Mutations in a nanobody modelled against a Streptomyces DNA ligase family protein

The nanobody covered a patch of strands, a neighbouring helix and adjoining loops on its target, an ATP-dependent DNA ligase family profile domain-containing protein from Streptomyces. All structures and effects on binding described here are a model's estimates, and none was measured.

Target sequence: MSHETPRSLEKDGFRAQLARYADGRVQLRSRKGTDMTPSFPGIRDAALGHLPDDTTFLDGELVVWEAGRLAFERLQQRLARRGASATAGAQTWPAHLVTGVRAGS

Starting nanobody: QVQLVESGGGLVQPGGRLRLSCAASGFIVVLNMIQWYRQSPGTERELVAAILGLGGNTDYGDSVKGRFTISRDNAKTTVYLEMNSLKPEDTATYYCSAYIRGTQYWGRGTQVTVSS

The two are predicted to dock like this:
């Protein structure tokens, strides 16, 4: 039995745009423009710690990695949380923003 | 083009150490999930370690946790697997892999053999 990453699990994320503005603000937005930042404090912290402090925009896919796989159901649960519940969710199911390069040339 | 090239494999005695390198090009290493997998003849390929996007969180397979460390050098576009306290059961072909926008890319692998 070969290892495989199921295609649906690898695609089971939310398209999202991360913005880090020159004034230090960070915003995570969905394709529809919804501000998801309150649900994902870990993404904000990672952006502040790892991106330059000039204005930066990144398009990517928001995912949760759990036990060696992408876990869309956990990602959906994270999006419903705010405040203390979002902080607890971030500790239990850390979320990550990943970006890509097109396959081929 | 996405390319992943593994190096650093070889023959080592039990209890020894090796450092594998994965040279990556064609994508932004710090912004993507990079993994090491391994496969022995007659077995399924298994996850060894992963480094997870911008925040750099890591995950490890149970059999290597505490012995192996994944890391990256974003300036050199390289991901490493530091392997310590090697055992004969660690003998395998080790593959570097990247998850990029829903697609999994693979290197050709590097052989690690742990034997007396």
């Amino acid at each position: 039995m070969s290892h495989e990453t199921p295609r649906s699990l690898e695609k089971d994320g939310f398209r999202a745009q991360l913005a880090r503005y020159a004034d230090g603000r960070v915003q995570l937005r969905s394709r529809k423009g919804t501000d998801m930042t309150p649900s994902f404090p870990g993404i904000r912290d990672a952006a502040l710690g790892h991106l330059p402090d000039d204005t930066t925009f990144l398009d990517g896919e928001l995912v949760v990695w759990e036990a060696g796989r992408l876990a869309f159901e956990r990602l959906q649960q994270r999006l419903a949380r705010r405040g203390a519940s979002a902080t607890a969710g971030a500790q239990t199911w850390p979320a990550h923003l990943v970006t890509g390069v097109r396959a081929g040339s | 083009q996405v390319q992943l090239v593994e190096s650093g494999g070889g023959l080592v005695q039990p209890g020894g150490r090796l450092r594998l390198s994965c040279a990556a090009s064609g994508f932004i290493v710090v912004l993507n999930m990079i993994q090491w997998y391994r496969q022995s003849p007659g077995t399924e390929r298994e996850l060894v370690a992963a480094i997870l996007g911008l925040g750099g969180n890591t995950d490890y397979g149970d059999s290597v946790k505490g012995r192996f460390t994944i890391s990256r050098d974003n300036a050199k576009t390289t991901v490493y697997l530091e392997m310590n306290s090697l055992k004969p059961e660690d003998t395998a072909t080790y593959y570097c892999s990247a998850y990029i926008r829903g697609t999994q890319y693979w290197g050709r692998g590097t052989q690690v053999t742990v034997s007396s």

Residues are numbered sequentially along each chain, without an antibody numbering scheme. Initially, CDR1 lay along target V98 and T99, CDR2 reached from target W65 and H96 to the helix bearing A46 and H50, and CDR3 met target L70 and G100. Mutations always refer to the binder, and each variant was compared with the parent, the best design up to that point.

The first variant was V30->H + M33->L + Y99->F. V30 had no steady contact, M33 lay against target W65, L70 and V98, and Y99 against target L70. The combination was computed to be favorable and became the parent. L33 contacted target V63, W65, H96 and V98, F99 reached target W65 as well as L70, and H30 remained free. A branched aliphatic chain and a ring without its hydroxyl may suit this largely nonpolar surface, although no mutation could be credited alone.

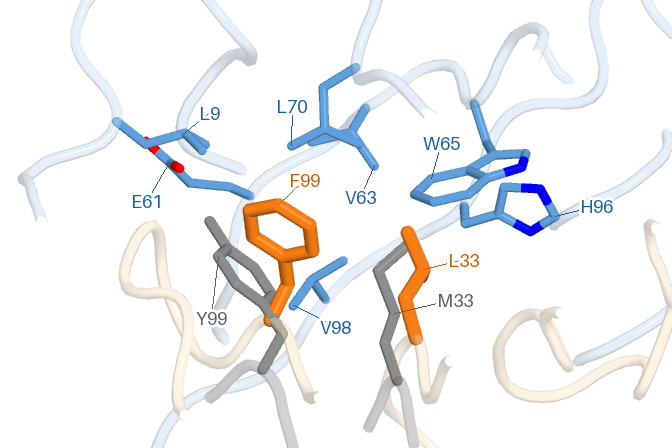
M33->L and Y99->F near target V63, W65, L70, H96 and V98, with old side chains gray, new ones orange and target residues blue. Only one of the repeated predictions is pictured each time, with dashes for its possible hydrogen bonds; only those that persist from model to model count as bonds in the text.

I28->R placed a charge at a CDR1 position with no steady target contact. The computed effect was neutral, and the parent was kept. R28 found no partner either. The pose shifted, adding backbone hydrogen bonds from CDR2 to target L97 and H50 while loosening CDR1 contacts, changes that may have offset each other.

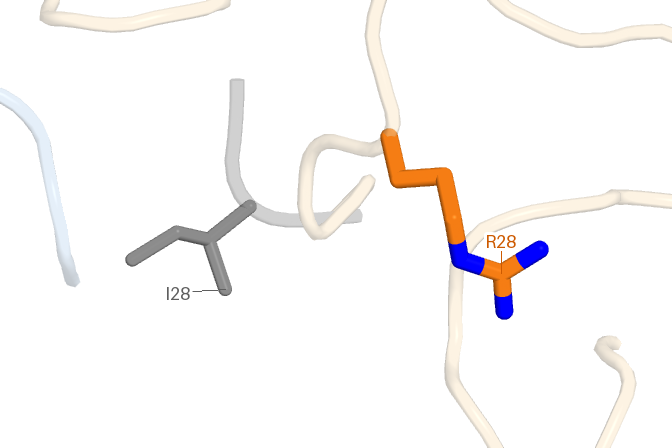
I28->R, with the old binder laid onto the new pose and no target residue close enough to draw.

L33->Y + D59->F + G102->S altered all three CDRs. L33 sat among target V63, W65, H96 and V98, D59 hydrogen-bonded to target W65, and G102 grazed target E61. This set was computed to be unfavorable, and the complex could not be placed reliably. Crowding by tyrosine and loss of the aspartate's hydrogen bond were both plausible causes.

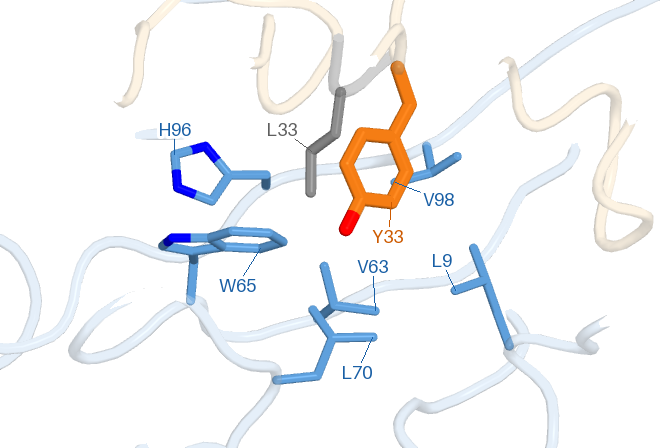
L33->Y among target V63, W65, L70, H96 and V98.

L52->M exchanged a CDR2 leucine resting on target W65 and H96. Predicted binding was essentially unchanged, so leucine stayed. Methionine kept both contacts, suggesting that a flexible hydrophobic chain of similar size could cover these rings equally well.

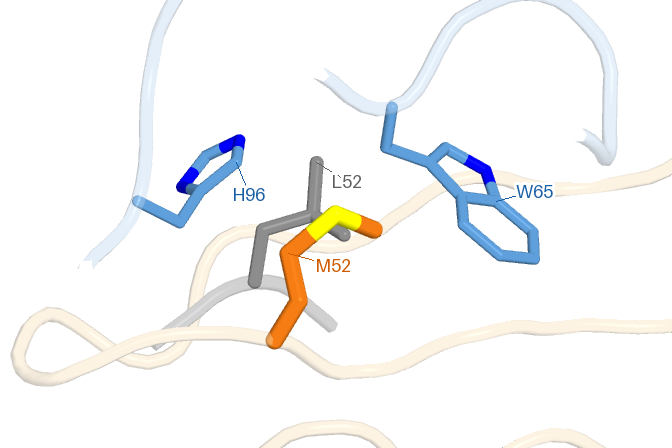
L52->M beside target W65 and H96.

G55->A added a methyl group where CDR2 skimmed target A46 and H50. It was computed to be favorable and was carried forward. Alanine still met those residues only lightly, so the contacts did not explain the gain. It may have steadied the loop, since alanine allows fewer backbone conformations than glycine.

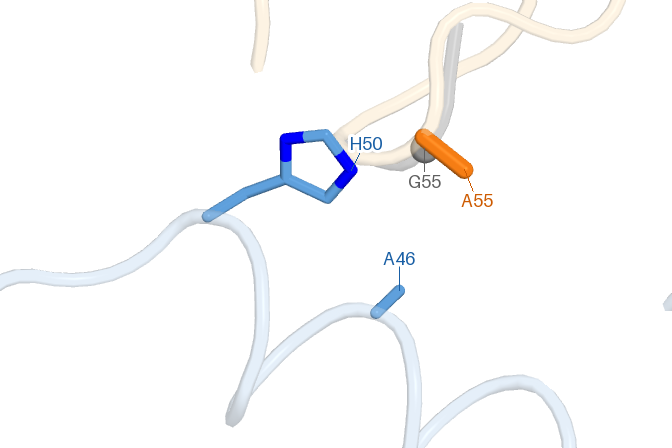
G55->A next to target A46 and H50.

D59->N replaced the carboxylate that lay against target W65 and hydrogen-bonded to it with an amide. The computed result was strongly unfavorable, with no dependable binding arrangement. Because the two side chains have nearly the same shape, the charge or stronger hydrogen-bond acceptance of aspartate probably mattered, plausibly at the indole NH.

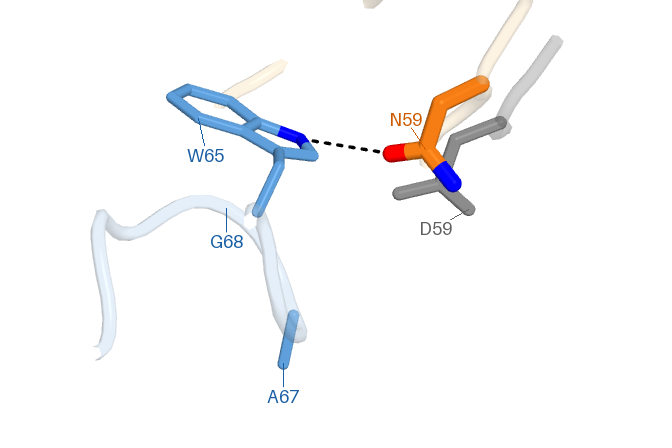
D59->N near target W65, A67 and G68.

In A50->F + G102->A, two small residues grew: A50, which abutted target W65, and G102, which brushed target D12 and E61. The pair was computed to be highly unfavorable and left the pose uncertain. There may have been no room for a phenyl ring beside the tryptophan, or CDR3 may have needed the flexibility of glycine.

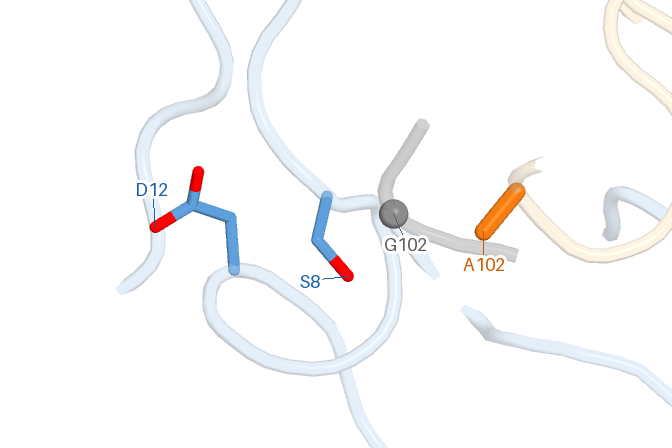
G102->A near target S8 and D12.

L31->W + L52->I followed. L31 touched target L58 and T99 and shared a backbone hydrogen bond with the latter, while L52 covered target W65 and H96. The variant was computed to be unfavorable. W31 retained target L58 and the backbone bond but no longer nestled against T99, and I52 kept the leucine's partners. Binder L33 moved from target H96 and V98 toward W65 and L70. Either the bulky indole or the branching of isoleucine could have impaired the fit.

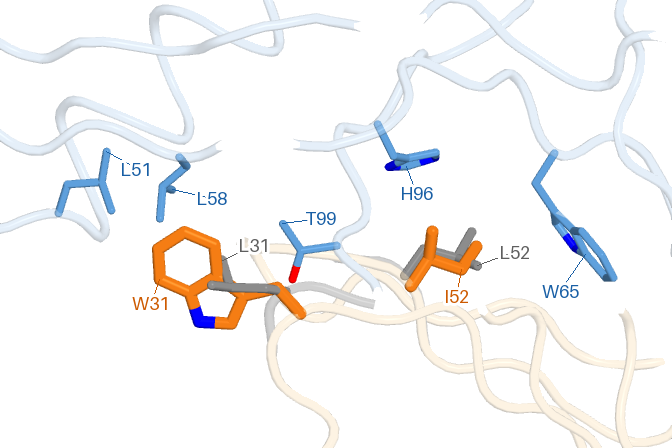
L31->W and L52->I with target L51, L58, W65, H96 and T99.

I28->P + I100->V + T103->R involved residues at the margins: I28 and T103 had no steady contacts, and I100 only grazed target G100. Together they were computed to be strongly favorable, giving a new parent. In the shifted pose, V100 formed a backbone hydrogen bond with target G100, R103 lightly met the same residue, and P28 stayed out of contact. Binder N32 hydrogen-bonded to target T99, and binder L33 settled on target W65 and L70. The gain may have come from better backbone alignment of CDR3 with the target loop, but the individual contributions were unresolved.

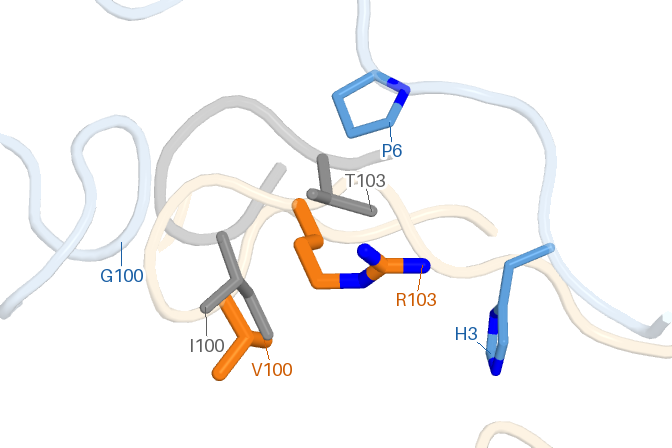
I100->V and T103->R near target H3, P6 and G100, with the old binder laid onto the new pose.

L52->N + F99->L + V100->A made three side chains smaller. L52 now contacted target W65, H96 and V98, F99 lay on target L9 and V101, and V100 had its backbone bond to target G100. The outcome was computed to be very unfavorable. The pose moved, N52 kept only target H96, and A100 lost the backbone bond, while L99 contacted target L9, L70 and V98. New backbone bonds elsewhere in CDR3 apparently could not offset these losses, including the nonpolar cover over target W65.

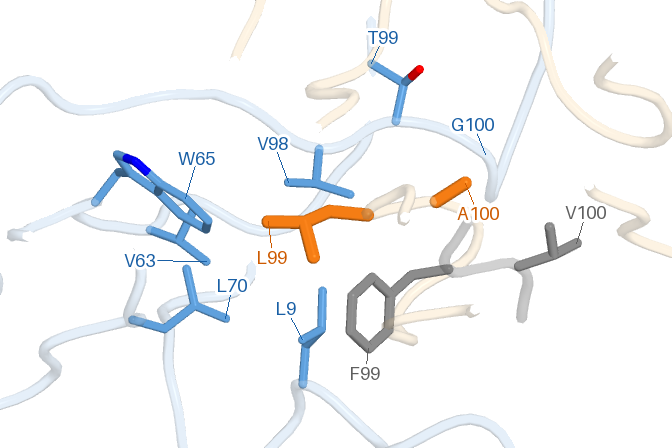
F99->L and V100->A near target L9, L70, V98, T99 and G100.

L33->M + F99->L + R101->G restored the original methionine and trimmed CDR3. In the parent, L33 touched target W65 and L70, F99 touched target L9 and V101, and R101 was backbone-bonded to target G100. This too was computed to be strongly unfavorable. M33 added target V98, but L99 held only target L70, and G101 bonded to the backbone of target T99 in a displaced pose. Both variants carrying L99 moved the CDR3 backbone bonds, hinting that the phenyl ring helped to position the loop.

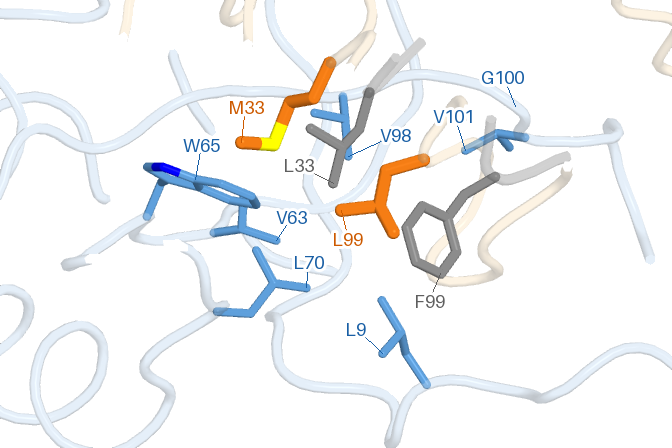
L33->M and F99->L among target L9, W65, L70, V98 and V101.

L54->N + D59->L swapped polarity at two CDR2 sites. L54 fitted against target H50, L51 and L58, and D59 hydrogen-bonded to target W65. The computation rated the pair strongly unfavorable and yielded no trustworthy pose. An amide probably suited the leucine-lined site poorly, and leucine at position 59 could not accept a hydrogen bond.

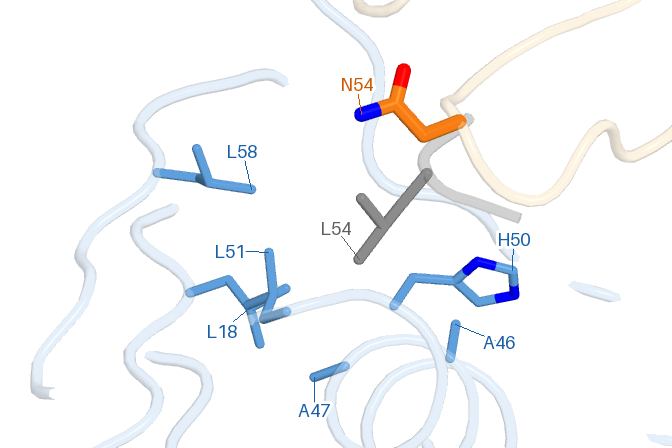
L54->N beside target A46, H50, L51 and L58, with the variant laid onto the parent's pose.

V100->T introduced a hydroxyl on the residue whose backbone bonded to target G100. Its effect was computed to be negligible, and valine was retained. The pose shifted, and T100 gave up that bond and only brushed target V98 and T99. This particular hydrogen bond therefore seemed dispensable, perhaps because other contacts rearranged.

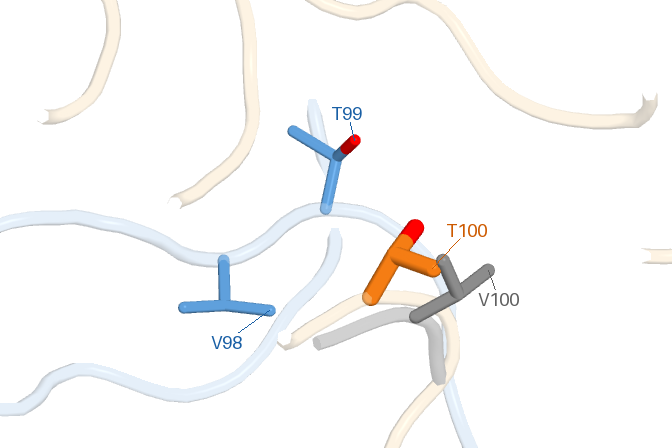
V100->T near target V98 and T99, with the old binder laid onto the new pose.

The next variant was L54->H + G102->Q + R103->F. L54 contacted target H50, L51 and L58, G102 formed backbone hydrogen bonds with target G100 and R102, and R103 skimmed target G100. It was computed to be markedly unfavorable, and no reliable complex emerged. Histidine may have been too polar for the leucine's site, or glutamine may have disturbed the backbone pairing.

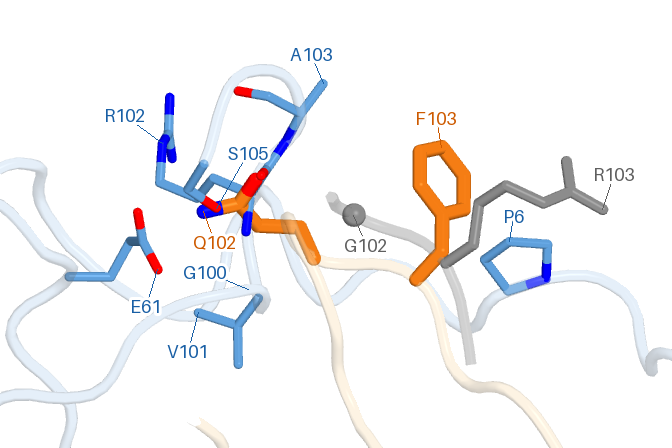
G102->Q and R103->F near target G100, V101 and R102, with the variant laid onto the parent's pose.

L31->V + L52->H + F99->W changed a hydrophobic residue in each CDR. L31 lay against target T99 and bonded to its backbone, L52 covered target W65, H96 and V98, and F99 met target L9 and V101. A strongly unfavorable effect was computed, with the binder's placement left in doubt. Shorter reach at position 31, polarity at 52 or bulk at 99 could each have contributed.

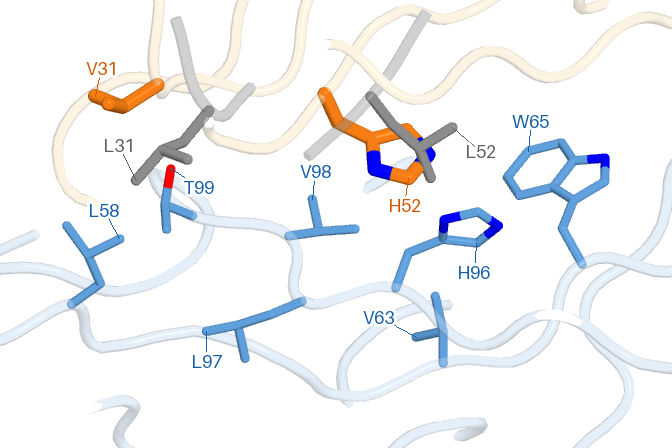
L52->H and L31->V with target L58, W65, H96, V98 and T99.

N32->R + I34->M altered CDR1, where N32 hydrogen-bonded to target T99 and I34 had no steady contact. The pair was computed to be favorable and became the parent. R32 kept a hydrogen bond to target T99 and also lay against it, while M34 stayed off the target. Binder F99 gained target L70, although binder L31 and V100 lost their backbone bonds. Arginine's long chain may have added contact area, but an internal effect of methionine could not be excluded.

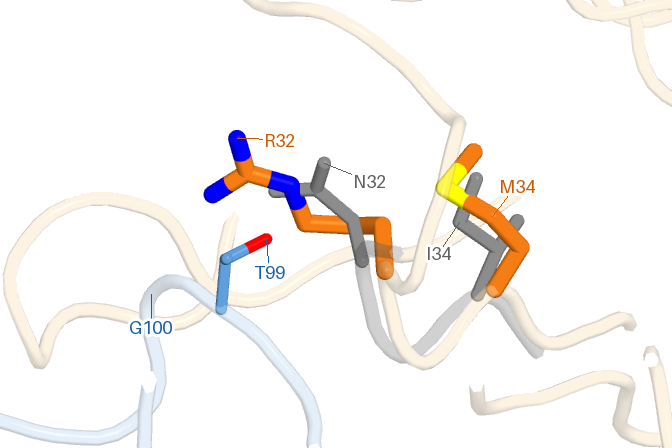
N32->R and I34->M near target T99 and G100.

L52->D put a carboxylate in place of the leucine covering target W65, H96 and V98. This single mutation was computed to be strongly unfavorable and gave no credible pose. Burying a charge there would probably be costly, consistent with the tolerance of methionine and the poor showing of variants containing asparagine or histidine.

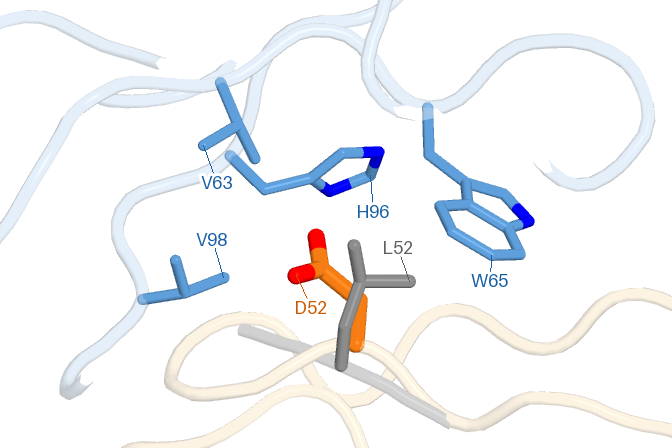
L52->D among target V63, W65, H96 and V98, with the variant laid onto the parent's pose.

L31->G + R32->K removed the side chain touching target L58, V98 and T99 and exchanged the arginine hydrogen-bonded to target T99. The result was computed to be highly unfavorable. G31 made only a backbone bond to target T99, and K32 lay on target T99 and G100 without a hydrogen bond. Several hydrophobic contacts elsewhere also lapsed. Added backbone bonds apparently did not replace the lost side-chain interactions.

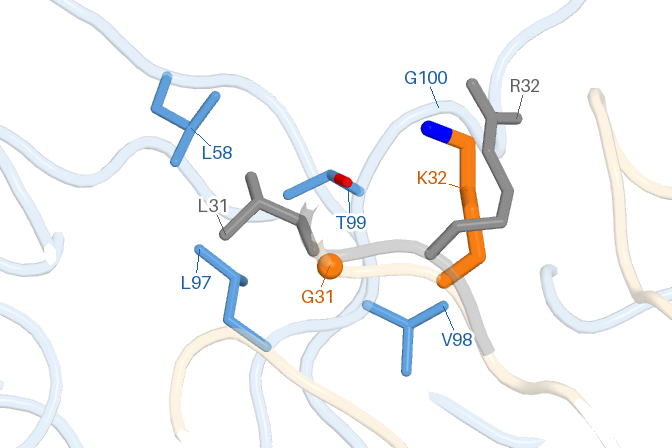
L31->G and R32->K near target L58, V98, T99 and G100.

L31->Q + L52->T made two leucines polar, the first contacting target L58, V98 and T99 and the second target W65, H96 and V98. Computed to be very unfavorable, the variant had no well-defined pose. Both mutations probably withdrew hydrophobic cover from around target V98.

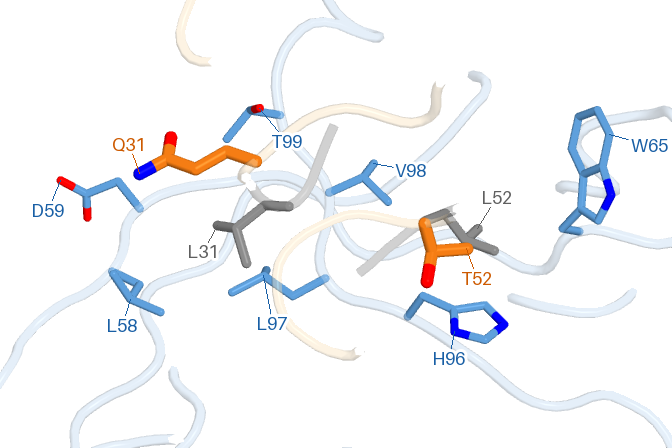
L52->T and L31->Q near target L58, W65, H96, V98 and T99, with the variant laid onto the parent's pose.

The best design overall carried I28->P + V30->H + N32->R + M33->L + I34->M + G55->A + Y99->F + I100->V + T103->R. It was computed to be far more favorable than the starting nanobody, and its interface was predicted with confidence.

Final nanobody: QVQLVESGGGLVQPGGRLRLSCAASGFPVHLRLMQWYRQSPGTERELVAAILGLAGNTDYGDSVKGRFTISRDNAKTTVYLEMNSLKPEDTATYYCSAFVRGRQYWGRGTQVTVSS

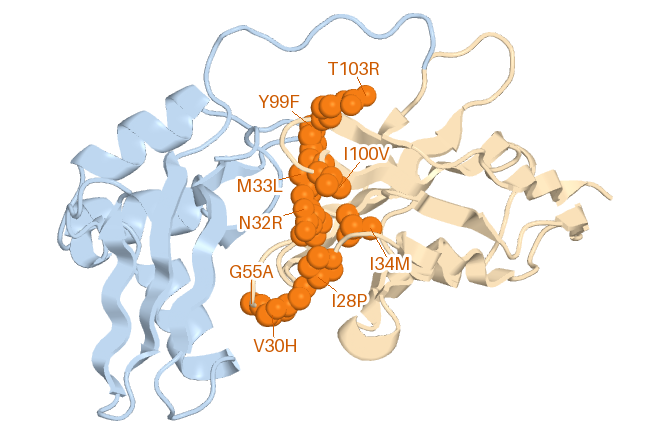
The final complex, with the target pale blue, the binder pale orange and side chains that differ from the start as orange spheres.

The predictions favored a hydrophobic interface with a few specific polar partners. Around target W65, they favored binder leucine at 33, leucine or methionine at 52 and aspartate at 59, alongside the retained L47 and A50. Binder L31 covered target L58, V98 and T99, while binder L54 and A55 met the target helix at H50. The best design also paired binder R32 with target T99, placed binder F99 on target L70 and V101, and used the backbone of binder R101 and G102 to hydrogen-bond with the target loop at G100 and R102.

The clearest things to avoid, according to the predictions, were a carboxylate at binder position 52 and loss of the one at 59, even to asparagine. Replacing binder L31 or L54, placing large aromatic rings at 33 or 50, substituting F99 with leucine or tryptophan, and adding a side chain at G102 were also disfavored, though only ever in combination with other mutations.